# Designing a minibinder against Cohnella acyl carrier protein

One serine stands out on the acyl carrier protein from Cohnella, our target. It lies in the Asp-Ser motif where proteins of this family attach their phosphopantetheine arm. We follow a 94-residue helical minibinder that sits against this site. Nothing here comes from an assay: a model predicts every structure and every effect on binding.

Target sequence: MTHSDRNEIMKRLKAKIAELVDSPELAERLDVHGSIQEAGVDSILTINLLVYIEEAFDVTFCDEELDIDHFATVSQIADCIAGKKAVGAR

Starting binder: SEEKRRRLFRVIRRIGKFILADERMIERFRKKLPDDEVFERILDVLEKFAEAGGDEAGISEEELEEAADLLIKVFEGFDKSARLFAALLRRVRQ

The serine is the target's Ser43. The helix that follows displays the nonpolar Ile44, Leu45, Ile47, Leu50 and Val51, then the acidic Glu54 and Glu55, with Asp63 and Leu66 nearby. The binder faces this surface mainly with its first and fifth helices.

All substitutions are in the binder. Each mutant is made from and compared with the parent sequence, meaning the best design so far.

## Tyrosine in place of Ile15, histidine in place of Ile19

Problem: If we swap in this mutant, is the binder predicted to hold the target any differently?

Solution: Yes, it loses much of its predicted hold, and the parent sequence stays. In the first helix, Ile15 rests on target Ile44 and Ile47, while Ile19 grazes target Ser43 and Ile44. Larger, more polar rings may fit badly here, but the mutant has no reliable pose to inspect.

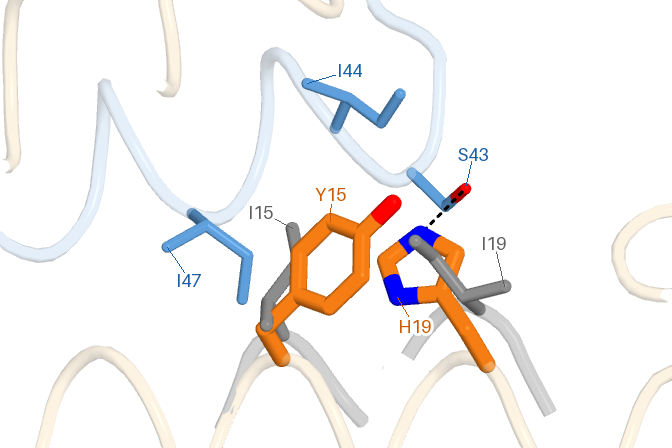
Tyr15 and His19 near target Ser43, Ile44 and Ile47, with old side chains gray, new ones orange and target residues blue. In every panel, a dashed line is a polar contact in that particular model; the text follows the consensus of the predictions, so the two can differ.

## Tryptophan in place of Arg14

Problem: How does this substitution alter modelled recognition of the target?

Solution: Modelled recognition improves, and this mutant becomes the parent sequence. Arg14, in the first helix, touches target Leu50 and Leu66, forms a salt bridge with Glu54 and hydrogen-bonds to the Phe61 backbone. Tryptophan gives up the polar bonds but lies against all these residues, plus target Ile47 and Val51. Covering that largely nonpolar patch appears to be worth more than the charge pair.

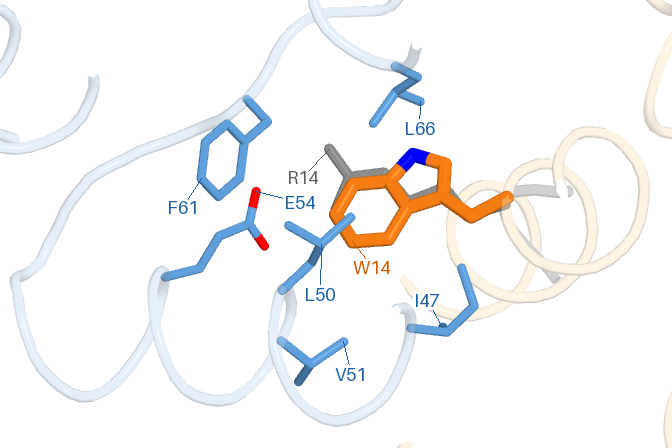
Trp14 with target Ile47, Leu50, Val51, Glu54, Phe61 and Leu66.

## Arginine in place of Ile15, leucine in place of Phe18

Problem: What change in predicted affinity results from these substitutions?

Solution: Predicted affinity falls steeply, so neither is kept. Arg15 still meets target Ile44 and Ile47, but brings a charge to their greasy surface. One turn along, Leu18 keeps target Thr46 and Ile47 while losing the ring's reach to Leu50, Leu66 and Ile68. Either change could be responsible.

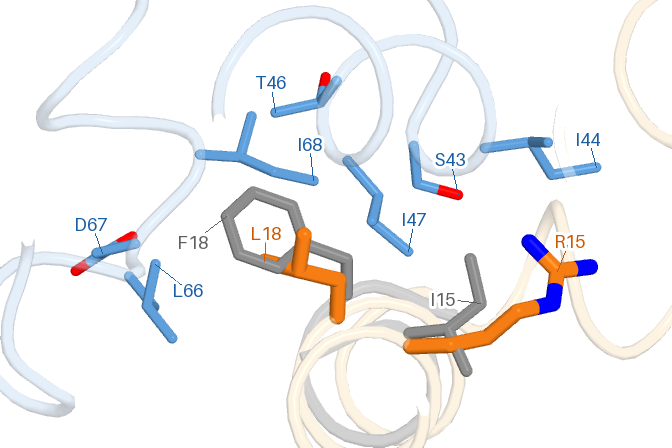
Arg15 and Leu18 near target Ile44, Thr46, Ile47, Leu66 and Ile68.

## Alanine in place of Gly58

Problem: Does this substitution hurt or help predicted binding?

Solution: Neither; the prediction is about the same, and the parent sequence stays. Position 58 lies in a binder loop where neither residue makes lasting contact with the target, so an extra methyl group has little to act on.

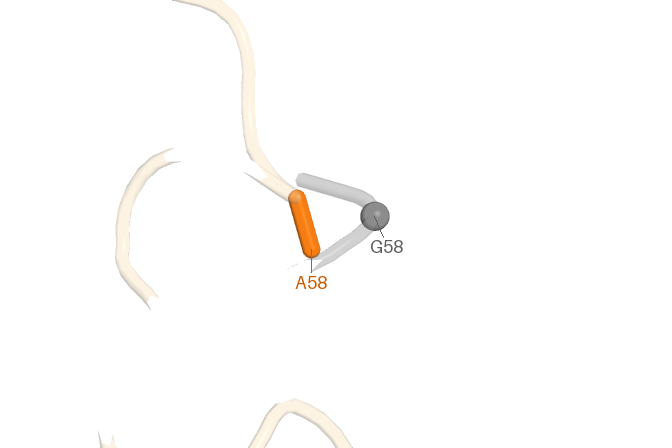
Alanine in place of Gly58, with no target residue close enough to draw.

## Arginine in place of both Ser81 and Phe85

Problem: May I ask whether this mutant is bad news for predicted binding?

Solution: Yes, the prediction is very bad news, and we discard it. In the fifth helix, Arg81 trades serine's hydrogen bond to target Asp42 for a salt bridge, keeping Leu45 but losing Ile44. Arg85 meets target Ile44, whereas phenylalanine rests on Ile47. The new charge pair probably cannot repay crowding nonpolar residues with charged groups.

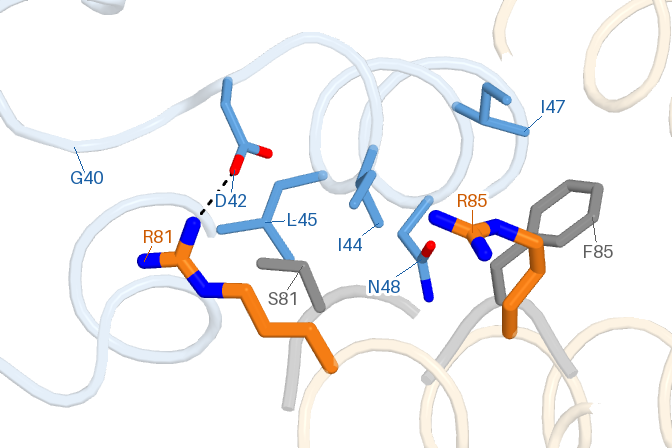
Arg81 and Arg85 near target Asp42, Ile44, Leu45 and Ile47.

## Lysine in place of Arg7, tyrosine in place of Trp14

Problem: Is it true that these substitutions leave predicted binding unaffected?

Solution: No, predicted binding rises, and both enter the parent sequence. Lys7, early in the first helix, preserves the salt bridge to target Glu55 and also lies against it. Tyr14 loses target Phe61 but keeps Ile47, Leu50, Val51 and Leu66, and adds a hydrogen bond to Glu54. A ring with a polar tip plausibly suits this boundary between greasy and acidic surface, though Lys7 may share the credit.

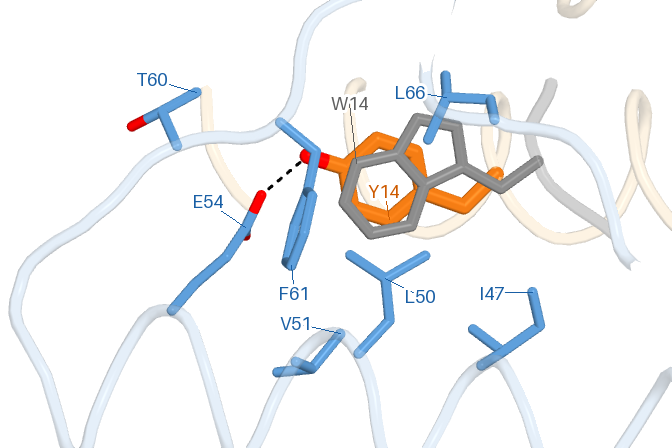
Tyrosine in place of Trp14, with target Ile47, Leu50, Val51, Glu54 and Leu66.

## Threonine in place of Phe75, tyrosine in place of Leu88

Problem: With this mutant swapped in, does the modelled hold on the target change?

Solution: Yes, the modelled hold is far weaker, and the parent sequence stays. Phe75, in the fourth helix, only brushes target Ile44, while Leu88, in the fifth, sits against target Asn48 and Val51. Threonine might undermine the binder's own packing, or tyrosine might be too bulky. No dependable pose emerges to settle it.

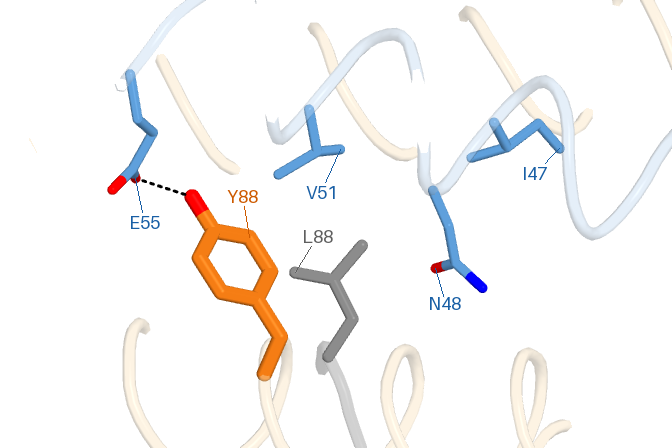
Tyrosine in place of Leu88, near target Ile47, Asn48, Val51 and Glu55.

## Phenylalanine in place of Lys17, arginine in place of Lys48

Problem: How do these substitutions alter predicted recognition?

Solution: Predicted recognition is essentially unchanged, and neither is kept. Phe17, in the first helix, touches target Leu66 as lysine does and adds Asp63. Position 48, in the binder's third helix, stays clear of the target with either residue. An added contact need not bring a gain.

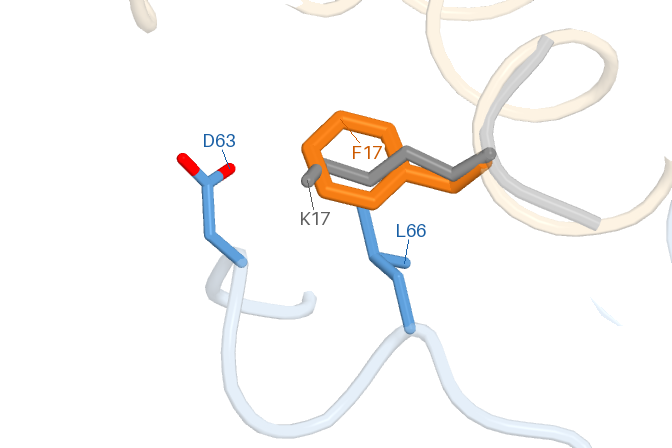
Phenylalanine in place of Lys17, beside target Asp63 and Leu66.

## Methionine in place of Asp22

Problem: What happens to predicted affinity with this substitution?

Solution: Predicted affinity falls sharply, so the aspartate stays. From a binder loop, Asp22 nestles against target Ser43 and hydrogen-bonds to it. Methionine loses the bond and scarcely reaches the serine. Since this is the only substitution, it suggests that Ser43 needs a short, polar partner.

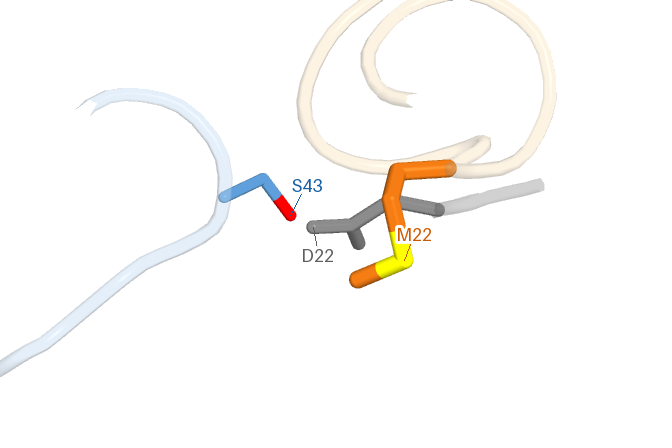
Methionine in place of the binder's Asp22, beside target Ser43.

## Glutamine in place of Arg13, isoleucine in place of Phe18

Problem: Do these substitutions hurt or help predicted binding?

Solution: They hurt it in the model, and both are dropped. Neutral Gln13, in the first helix, loses the salt bridge to target Asp63, although binder Lys17 forms one instead. Phe18 in the parent sequence spans target Thr46, Ile47, Leu50, Leu66, Asp67, Ile68 and Phe71; isoleucine reaches only Ser43 and Ile47. The vacated pocket is a likely cause, though not an isolated one.

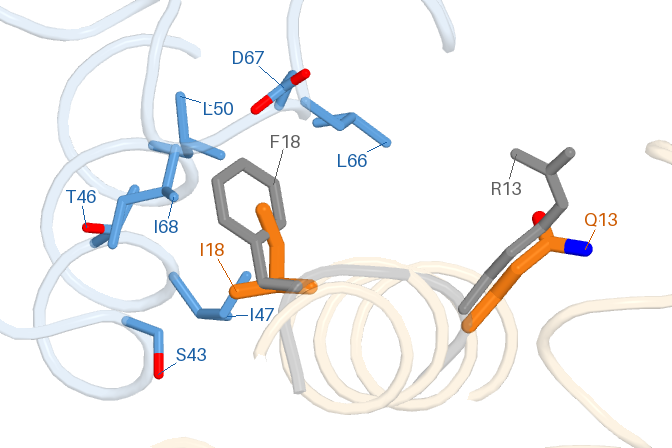
Gln13 and Ile18, with target Ser43, Thr46, Ile47, Leu50, Leu66 and Ile68.

## Tyrosine in place of Phe18

Problem: Is this substitution, if you don't mind my asking, bad news for modelled binding?

Solution: Yes, modelled binding is far worse, and phenylalanine stays. Tyrosine keeps target Thr46, Ile47 and Leu50 and hydrogen-bonds to the Leu66 backbone, but no longer packs against Leu66, Asp67, Ile68 or Phe71. Only a hydroxyl has been added, which suggests that the pocket cannot take it without shifting the ring.

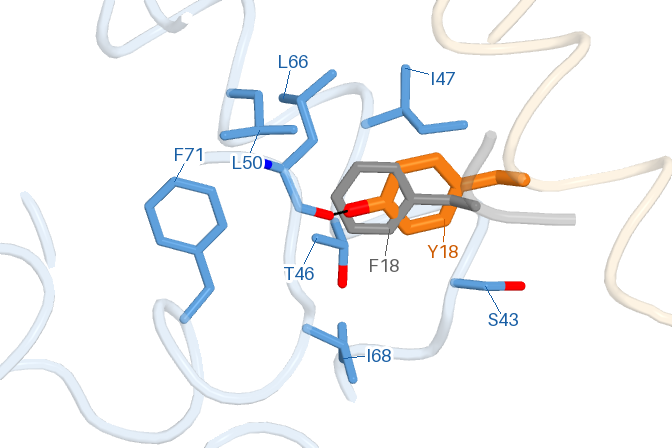
Tyr18 with target Thr46, Ile47, Leu50, Leu66, Ile68 and Phe71.

## Valine in place of Phe18, arginine in place of Leu84

Problem: Is it true that this mutant leaves predicted binding unaffected?

Solution: No, predicted binding drops, and the parent sequence stays. Val18, like isoleucine, reaches only target Ser43 and Ile47. In the fifth helix, Arg84 keeps its backbone hydrogen bond to target Asn48, bonds to the Glu19 and Leu20 backbone, and leans on Leu20 and Leu45. These additions apparently do not offset the missing ring.

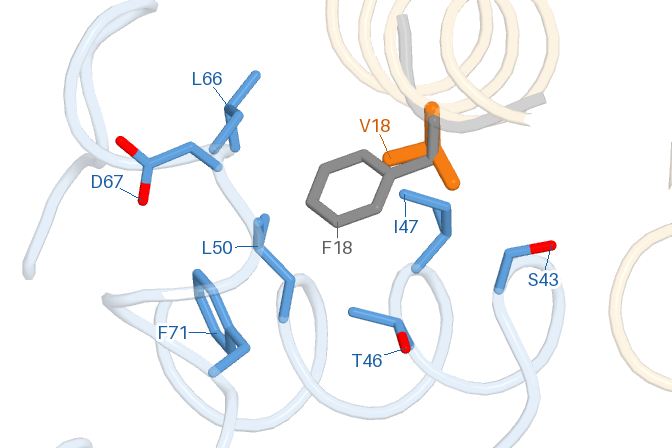
Valine in place of Phe18, near target Ser43, Ile47, Leu50, Leu66 and Phe71.

## Arginine in place of Tyr14, leucine in place of Phe85

Problem: If we swap in this pair, is the binder expected to hold on differently?

Solution: Yes, it is expected to lose much of its hold, so we discard both. Arg14 regains its salt bridge to target Glu54 and its bond to the Phe61 backbone, but uncovers Ile47, Leu50 and Val51. Leu85 still touches target Ile47 and adds Ile44. The result fits the earlier preference for a ring at position 14, though leucine may contribute.

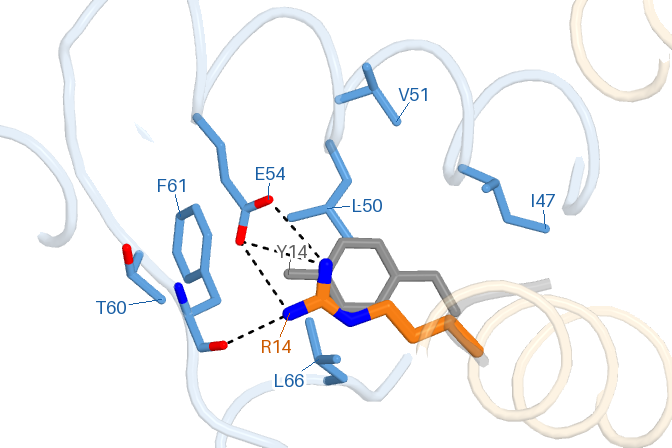
Arginine in place of Tyr14, near target Ile47, Leu50, Val51, Glu54, Phe61 and Leu66.

## Lysine in place of Arg10, isoleucine in place of Phe18

Problem: How does this mutant alter computed recognition of the target?

Solution: Computed recognition worsens, and neither substitution is kept. Lys10, in the first helix, preserves the salt bridge to target Glu54. Ile18 again reaches only target Ser43 and Ile47, and binder Tyr14 slips off target Leu50 and Val51. With the charge conserved, position 18 is the likelier cause.

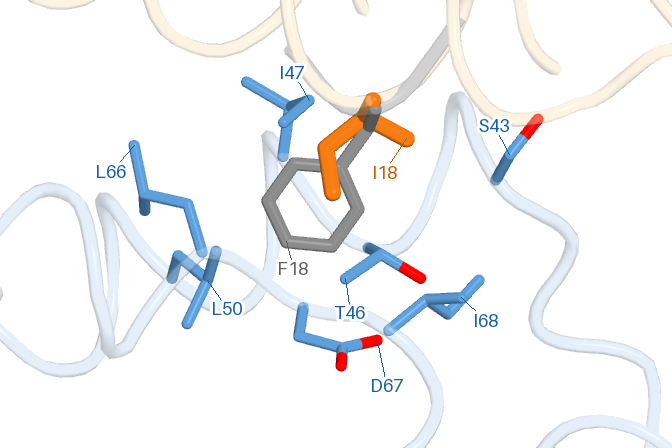
Isoleucine in place of Phe18, near target Ser43, Ile47, Leu50, Leu66 and Ile68.

## Leucine in place of Phe29, phenylalanine in place of Leu84

Problem: What change in predicted affinity follows from this pair?

Solution: Predicted affinity falls a long way, and the parent sequence stays. Leu29, in the second helix, loses a faint contact with target Ile44. Phe84 reaches target Leu20 but loses the backbone hydrogen bond to Asn48. Binder Tyr14 also leaves target Ile47, and Ile15 leaves Ile44, hinting that the helices sit differently.

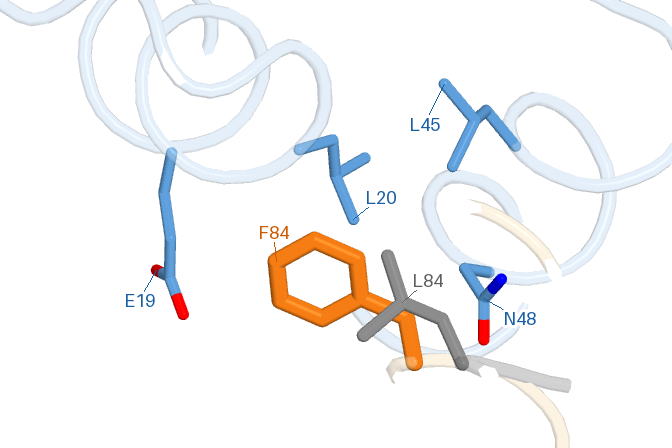
Phenylalanine in place of Leu84, near target Glu19, Leu20, Leu45 and Asn48.

## Methionine in place of Tyr14, phenylalanine in place of Leu88

Problem: Does this mutant hurt or help modelled binding?

Solution: It hurts modelled binding badly and is dropped. Met14 touches only target Leu66, giving up Ile47, Leu50, Val51 and the hydrogen bond to Glu54. Phe88 keeps target Val51 but exchanges Asn48 for Glu55. A flexible chain seems a poor replacement for the ring at 14, although bulk at 88 could also matter.

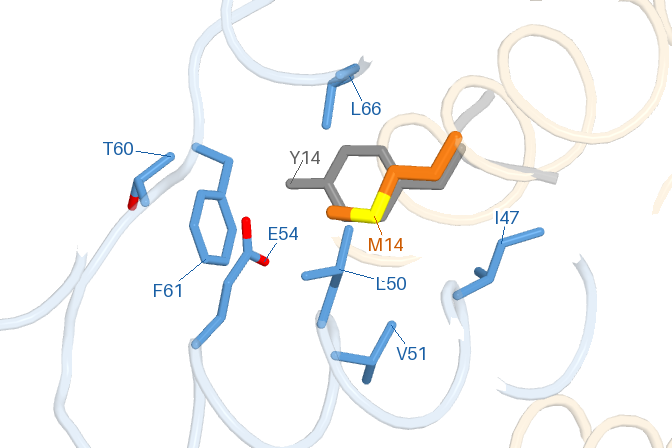
Methionine in place of Tyr14, near target Ile47, Leu50, Val51, Glu54 and Leu66.

## Tyrosine in place of Ile15, histidine in place of Phe18

Problem: Might I ask whether these substitutions are bad news for predicted binding?

Solution: Yes, predicted binding is much poorer, and neither is kept. Tyr15 retains target Ile44 and Ile47 and adds hydrogen bonds to Asn48 and the Ile44 backbone. His18 meets target Ser43, Thr46 and Ile47 but not the rest of the pocket. The new bonds seemingly cannot make up for lost nonpolar packing.

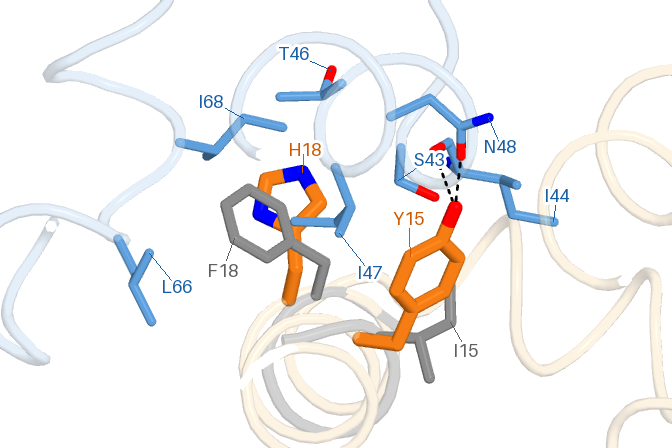
Tyr15 and His18 near target Ser43, Ile44, Thr46, Ile47 and Asn48.

## Leucine in place of Ile19, glycine in place of Ala82

Problem: Is it true that this pair leaves predicted binding unaffected?

Solution: No, predicted binding rises, and the mutant becomes the parent sequence. Leu19 only skims target Ser43 and Ile44, where isoleucine rests on Ile44. Gly82, in the fifth helix, grazes target Ile44 just as alanine does. These contacts do not explain the gain. Elsewhere, binder Met25, Phe75 and Leu84 settle onto target Asp42, Ile44 and Leu45 respectively, so the pair may allow a closer fit.

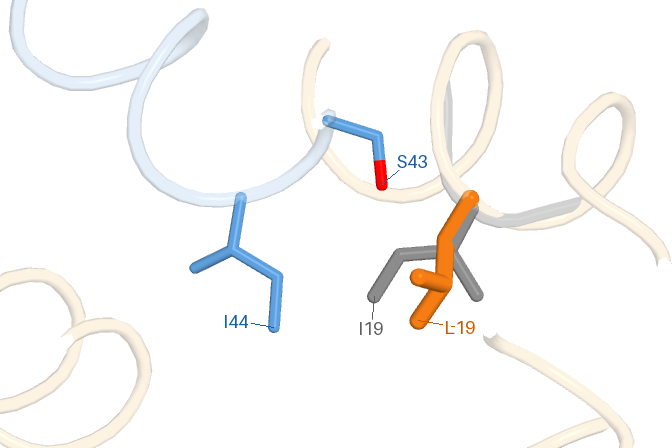
Leucine in place of Ile19, beside target Ser43 and Ile44.

## What this target wants from a binder

The best design carries Lys7, Tyr14, Leu19 and Gly82. Its predicted binding is far better than the starting binder's, and its interface is modelled with confidence.

Final binder: SEEKRRKLFRVIRYIGKFLLADERMIERFRKKLPDDEVFERILDVLEKFAEAGGDEAGISEEELEEAADLLIKVFEGFDKSGRLFAALLRRVRQ

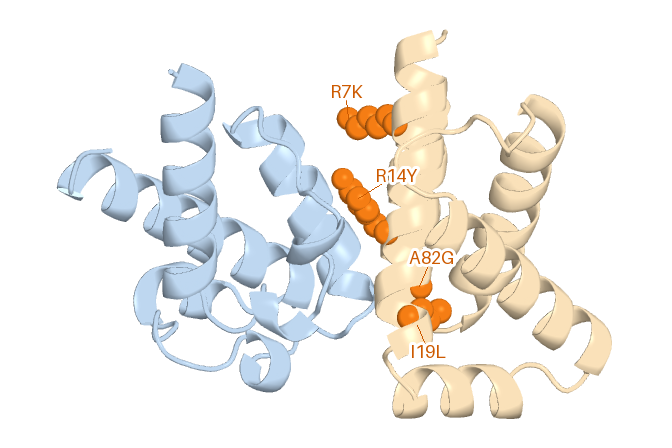
The final complex, with the target pale blue, the binder pale orange and side chains that differ from the start as orange spheres.

The predictions favor aromatic rings at binder positions 14 and 18. Position 14 does well with tryptophan or tyrosine covering target Ile47, Leu50, Val51 and Leu66, and tyrosine also bonds to Glu54. Position 18 prefers phenylalanine in the pocket lined by target Thr46, Ile47, Leu50, Leu66, Ile68 and Phe71; every mutant that replaces it fares worse.

Around these rings, the favored design covers target Ile44, Leu45, Ile47 and Val51 with nonpolar side chains, including Ile15, Met25, Phe29, Phe75, Phe78, Leu84, Phe85 and Leu88. Short polar residues meet the target's Asp-Ser motif: binder Asp22 bonds to Ser43, and Ser81 to Asp42. At the rim, binder Lys7 and Arg91 pair with target Glu55, Arg10 with Glu54, and Arg13 with Asp63, though none of these pairs is tested alone.

The clearest things to avoid, by these predictions, are a hydroxyl on the ring at 18 and methionine at 22. Paired substitutions also caution against charged or polar groups at 15, arginine at 81 and 85, and rings at 88. On this surface, an extra hydrogen bond or salt bridge seldom appears to repay lost nonpolar packing.